Shaping a nanobody against a peptidoglycan binding-like domain

The target is a peptidoglycan binding-like domain-containing protein, possibly just one domain of it. Its site spans helices and adjoining loops, with a mix of aliphatic, aromatic and polar side chains.

Target sequence: MHKFSTVKSGSYGTDVIVLQTVLSLLHYTGKDGKPLTIDGGCGTNTVYAINSFQTSMRAYGYECGTNGVNDGCFGESCWKVLGVVM

Starting nanobody: QVQLVESGGGLVQAGGSLRLSCAASGATKKPLSITWFRQAPGKEREFVAAVRLIRDITTYLPSVKGRFTISRDNAKNTVYLQMSSLKPEDTAVYYCGGSPSLLSRRESDILYWGQGTQVTVSS

Predicted complex (target, then binder):
Amino acid sequence: MHKFSTVKSGSYGTDVIVLQTVLSLLHYTGKDGKPLTIDGGCGTNTVYAINSFQTSMRAYGYECGTNGVNDGCFGESCWKVLGVVM
Amino acid sequence: QVQLVESGGGLVQAGGSLRLSCAASGATKKPLSITWFRQAPGKEREFVAAVRLIRDITTYLPSVKGRFTISRDNAKNTVYLQMSSLKPEDTAVYYCGGSPSLLSRRESDILYWGQGTQVTVSS
């Protein structure tokens, strides 16, 4: 079973590609309002989308992020929430 | 615990319109999608339309696309199914179901069901 790593600013690799793909499928965007570039690098647009996801989930009662606050980090709690909501 | 209550059903002539409501209340974990199903006598329950409550993505059964429209009022936690150009074959009990899924419209993913509202379309 693949264990996903925490994706945060500066993260690179396959887990970032997976996250960018899923967030794009769920219609989350970058800061520019456009679909994420699926390039495996977690830059400003990917962090923006992570924060948007955390905000959306918290508004509906799905805890994601650190202590209910957007932290720009897609860690274990966020991966678990994603698995519930996919 | 989320509670869903349908309303707005009734008897209408073919070609007519009805607006169904699915009002949600309760629970700290809200459904992330609302799906309308219908069940005609002697038939299996079938998917009609769904809405994802984040960024309002809608999906429709092909036979109702263009005739039925989902909308919602977030202040009232209510999802509407506007049904137009109704046909006798639309006669069914209509159910709304709530799911934590952002993508699924499958009946098996529904955690919360309303009681149903009867829609009868006379020829």

All structures and binding effects here are computed predictions, not laboratory measurements. Residues are numbered sequentially along each chain rather than by an antibody scheme. Each trial swaps nanobody residues and is compared with the reference, the best design so far, which at first is the starting sequence.

What does L53S do in CDR2? It is predicted to destabilize the complex. Leucine rests against the target's Y60 and hydrogen-bonds to it through the backbone. Serine offers much less nonpolar surface, and the variant has no reliable pose.

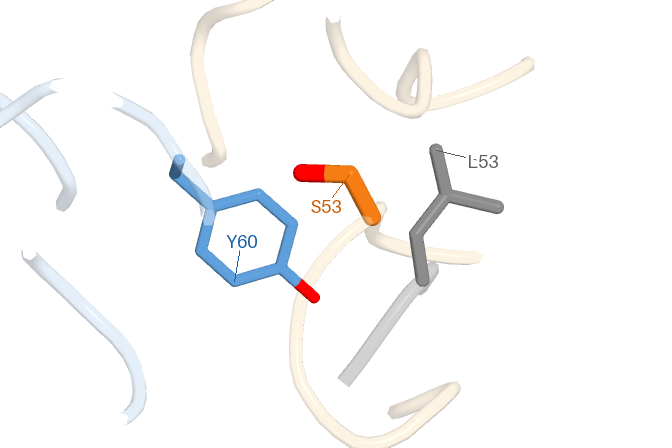
L53S beside the target's Y60, with the old side chain gray, the new one orange and target residues blue. These views use one predicted model apiece and draw its polar contacts as dashes; the description keeps to bonds found in a majority of the models.

How about L53W? The predicted effect is negative, again without a dependable pose. Since both a smaller and a larger residue lose ground, leucine's fit against the target's Y60 probably matters.

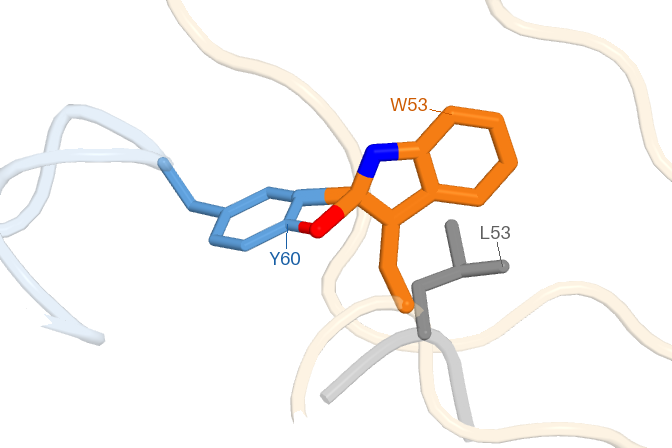
L53W beside the target's Y60.

What happens with L32R/R52K, in CDR1 and CDR2? The pair is expected to reduce affinity sharply. L32 nestles among the target's M57, Y60, Y62 and V85, while R52 hydrogen-bonds to the backbone of the target's L26. No convincing pose emerges, and the swaps' effects cannot be separated.

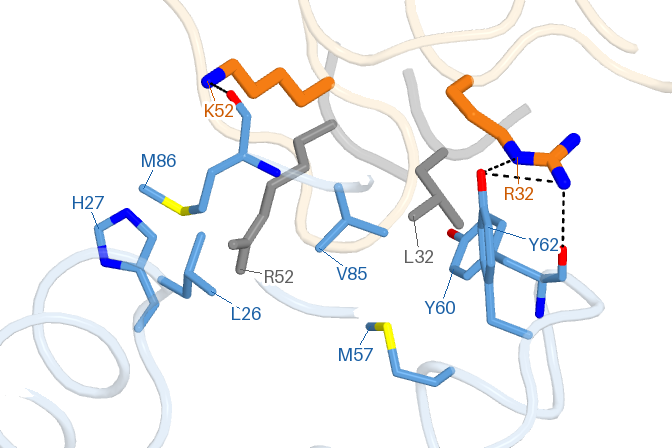
L32R/R52K with target residues including L26, M57, Y60 and Y62.

And L32K alone? It is predicted to destabilize the complex severely, leaving the pose uncertain. Lysine brings a charge to the spot between the target's methionine and tyrosines, which is probably costly to bury.

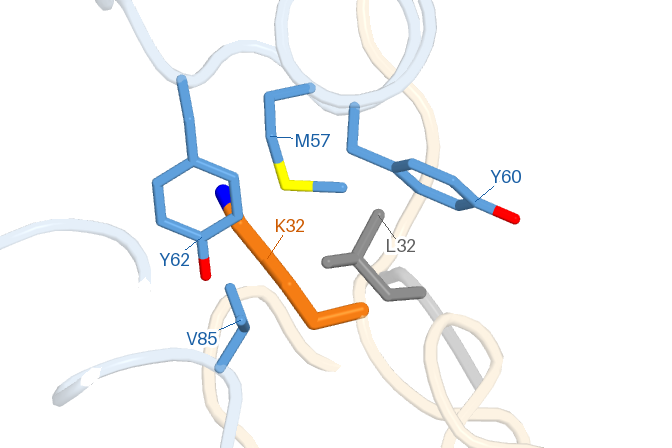
L32K with the target's M57, Y60, Y62 and V85.

How does L32Y/R55L fare? The predicted effect is strongly negative, with no trustworthy pose. Tyrosine may be too bulky for L32's niche, but the loss of R55, which touches the target's H27 and hydrogen-bonds to its backbone, clouds the interpretation.

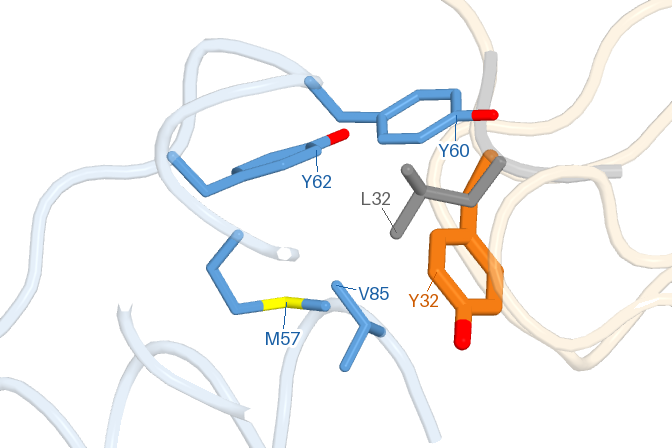
L32Y with the target's M57, Y60, Y62 and V85.

What about R55G in CDR2? It is expected to enhance affinity greatly and becomes the reference. Glycine gives up arginine's hold on the target's H27, only grazing H27 and L26, while the nanobody's I57 gains contact with the target's L25. Removing the long side chain may let the nanobody settle differently, and CDR3 does meet different target residues from here on.

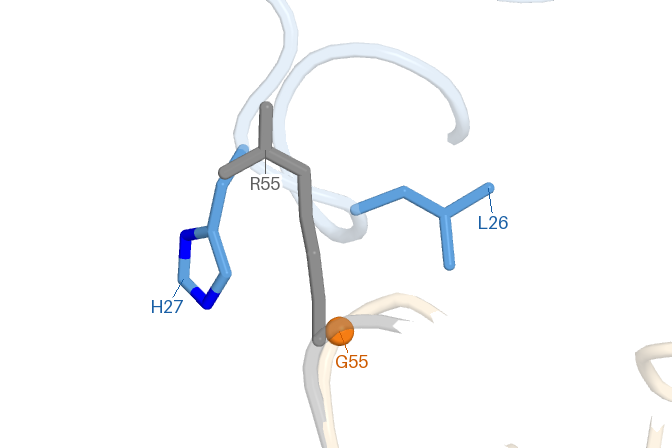
R55G near the target's L26 and H27, with the old binder laid onto the new pose.

What does L103G do in CDR3? A large negative effect is predicted. In the new reference, L103 lies against the target's L82, and their backbones share a hydrogen bond. Glycine keeps neither contact, suggesting that the side chain helps hold this backbone in place.

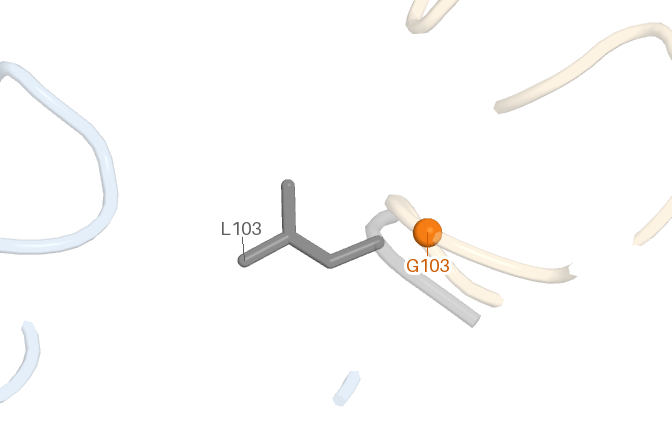
L103G, with the old binder laid onto the new pose and no target residue close enough to draw.

And L103F? This swap is predicted to stabilize the complex and joins R55G in the reference. Phenylalanine keeps both interactions with the target's L82 and also reaches V22 and L26, plausibly covering this hydrophobic patch more fully. Next door, the nanobody's L102 trades the target's L26 for F53.

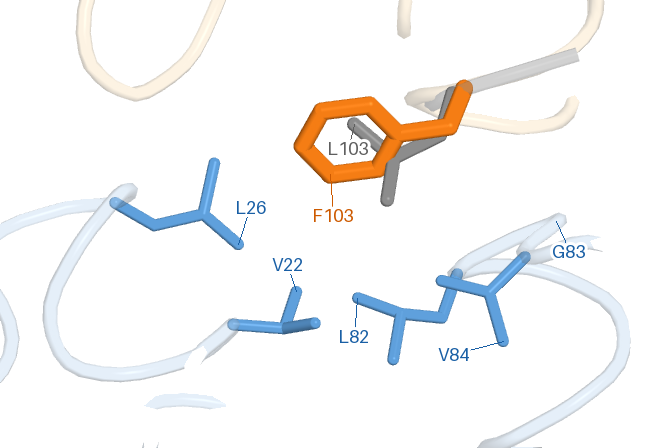
L103F with target residues including V22, L26 and L82.

How does I54Y play out in CDR2? Affinity is expected to fall steeply. Isoleucine sits against the target's Y28 and Y60, whereas tyrosine meets S56, M57 and Y60. The ring seems to displace the loop: G55 loses a backbone hydrogen bond it now makes to the target's H27, and I57 loses contact with the target's L26.

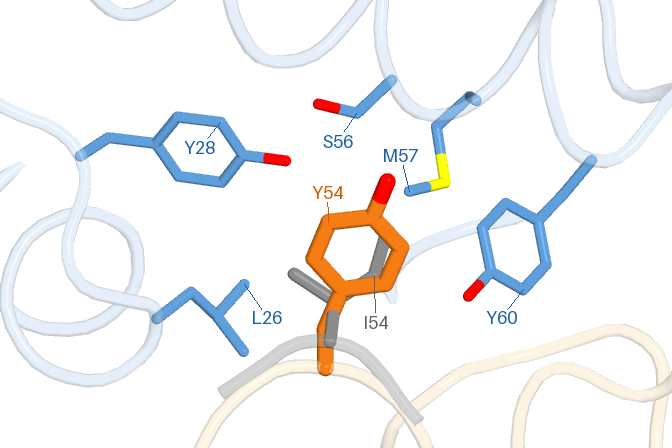
I54Y with target residues including Y28, S56, M57 and Y60.

What about I54V? The predicted effect is about neutral, so isoleucine stays. Valine touches the same target residues, Y28 and Y60, suggesting that a compact branched side chain is enough.

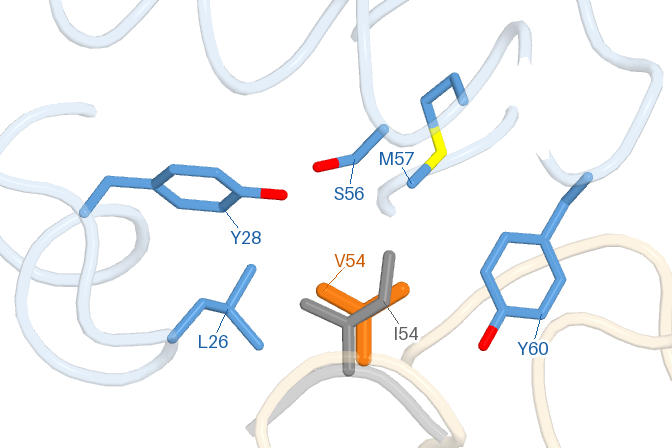
I54V with target residues including Y28 and Y60.

What comes of L102H in CDR3? It is predicted to destabilize the complex considerably. Leucine contacts the target's F53 and L82 and pairs its backbone with V81. Histidine adds the target's L26 and M57, plus a backbone hydrogen bond with L82, but the nanobody's L53 loses its bond to the target's Y60. A polar ring probably suits these greasy surroundings poorly.

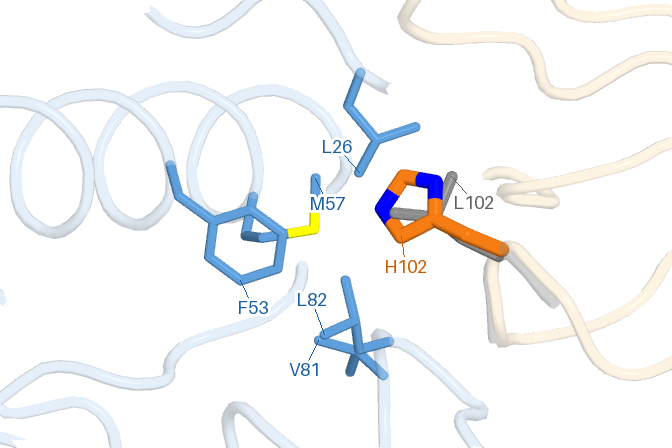
L102H with the target's L26, F53, M57, V81 and L82.

How does L102F compare with the reference? It is expected to reduce affinity. Phenylalanine also extends to the target's L26 and M57, but F103 stops packing against the target's L82 and G55 loses its bond to the target's H27. The ring is suitably nonpolar, yet may crowd its neighbors.

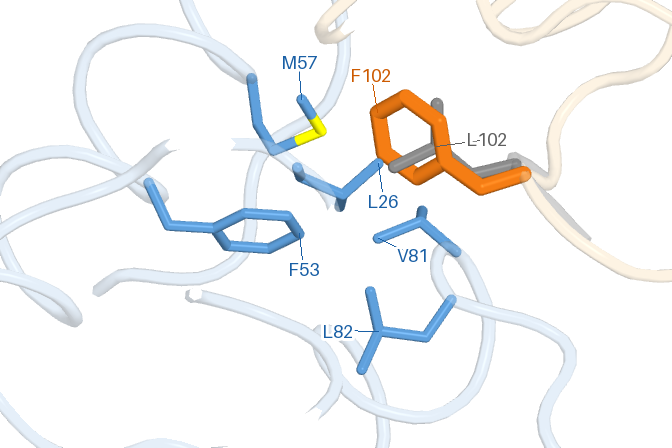
L102F with the target's L26, F53, M57, V81 and L82.

What does L32D do in CDR1? The predicted effect is heavily negative, and no reliable pose remains. L32 now lies among the target's M57, Y60, Y62 and V81. Given the lysine result, this niche appears to reject either charge.

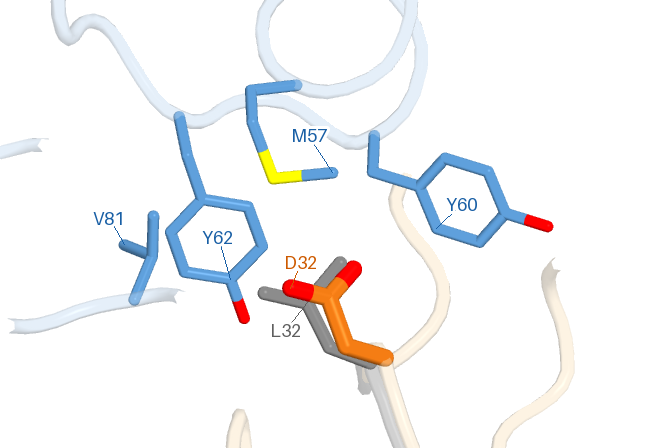
L32D with the target's M57, Y60, Y62 and V81, the variant laid onto the earlier design's pose.

What about K29L, also in CDR1? It is predicted to destabilize the complex. Both residues touch the target's G61 and Y62, so local contacts do not explain the drop. Farther away, G55 and I57 lose their respective contacts with the target's H27 and L26.

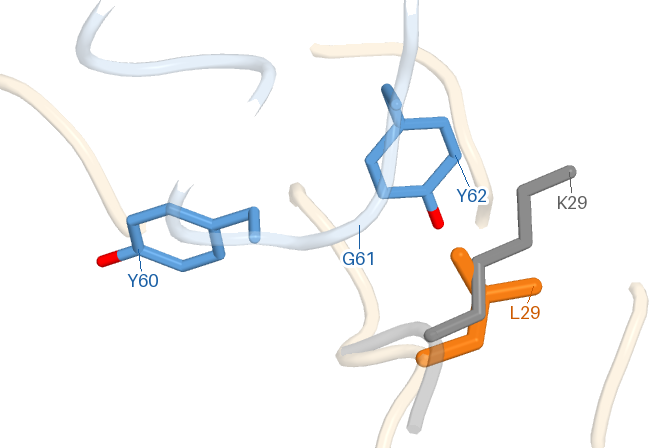
K29L with the target's Y60, G61 and Y62.

How does S99I fare in CDR3? Expected affinity is reduced. Serine only brushes the target's Y62, and isoleucine finds no lasting partner. I54 and L102 gain contact with the target's L26, and F103 with its V84, so the contacts leave the loss unexplained.

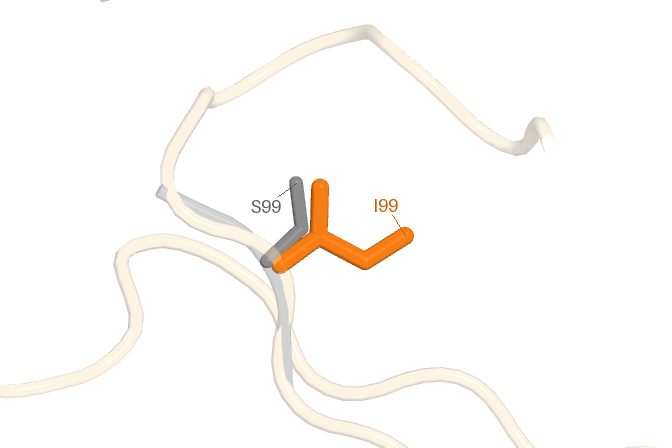
S99I, with no target residue close enough to draw.

What happens with R52T/S104R, in CDR2 and CDR3? The predicted effect is positive, and both swaps enter the reference. By now R52 has no stable target contact, and threonine just skims the target's L26. R104 rests on the target's G83, which serine hardly reached. S101 also gains a hydrogen bond to the backbone of the target's V81, while I57 leaves the target's L26. Neither swap can be credited alone.

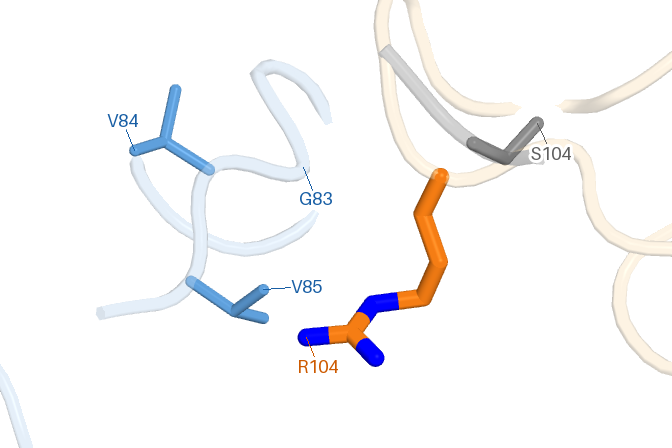
S104R with the target's G83, V84 and V85.

What does L102R do? It is expected to reduce affinity drastically, and the pose becomes uncertain. Arginine is long and charged, a likely mismatch for leucine's place against the target's F53 and L82.

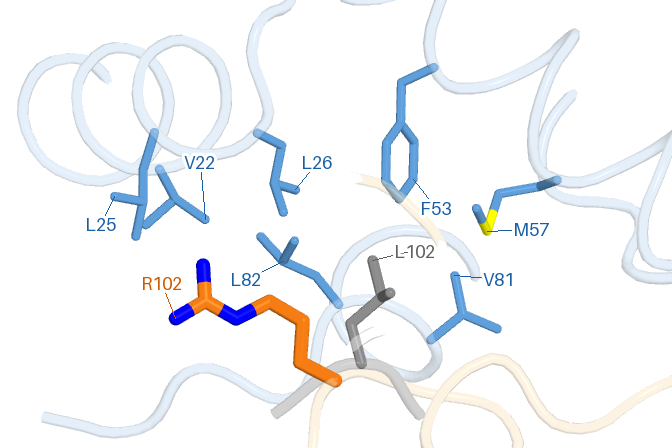
L102R with target residues including F53, V81 and L82, the variant laid onto the earlier design's pose.

And L102I? Predicted stability is essentially unchanged, so leucine stays. Isoleucine keeps leucine's contacts and adds the target's L26 and M57, while I54 also reaches the target's M57. Histidine and phenylalanine touched those same residues, so aliphatic character and size seem to matter more than extra contacts.

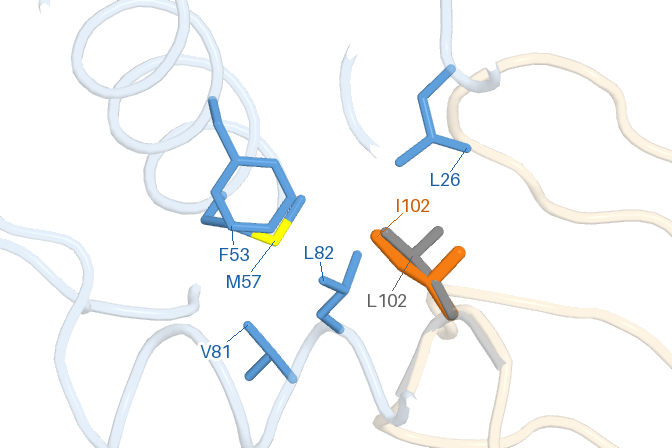
L102I with the target's L26, F53, M57, V81 and L82.

What about R104K? It is expected to leave affinity much the same, and arginine is retained. Lysine also rests on the target's G83, so either long, basic side chain appears to serve.

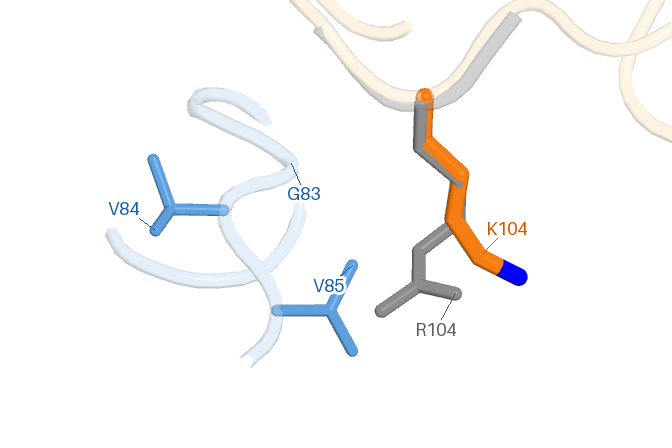
R104K with the target's G83, V84 and V85.

The best design overall is R52T/R55G/L103F/S104R. It has a confidently modelled interface and is predicted to bind far better than the start.

Final sequence: QVQLVESGGGLVQAGGSLRLSCAASGATKKPLSITWFRQAPGKEREFVAAVTLIGDITTYLPSVKGRFTISRDNAKNTVYLQMSSLKPEDTAVYYCGGSPSLFRRRESDILYWGQGTQVTVSS

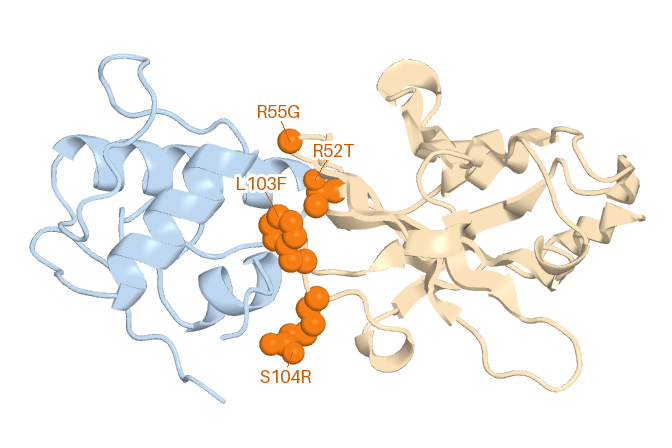
The final complex, with the target pale blue, the nanobody pale orange and side chains that differ from the start as orange spheres.

The predictions favor a binder that covers two neighboring hydrophobic areas of this target. Around the target's M57, Y60 and Y62, they favor leucine at nanobody positions 32 and 53 and isoleucine or valine at 54. K29, K30 and P100 also line this area, though only K29 was varied, and it outperforms leucine. Over the target's V22, L26, F53 and L82, they favor leucine or isoleucine at 102 and phenylalanine at 103, whose backbones pair with the target's V81 and L82. At the edges, glycine at 55 is strongly preferred to arginine, and arginine or lysine fits at 104 alongside threonine at 52.

The predictions argue against charges at 32 and 102, rings at 53, 54 and 102, serine at 53, isoleucine at 99 and glycine at 103. Touching more of the target is no guarantee of higher predicted affinity, especially when established contacts elsewhere are lost.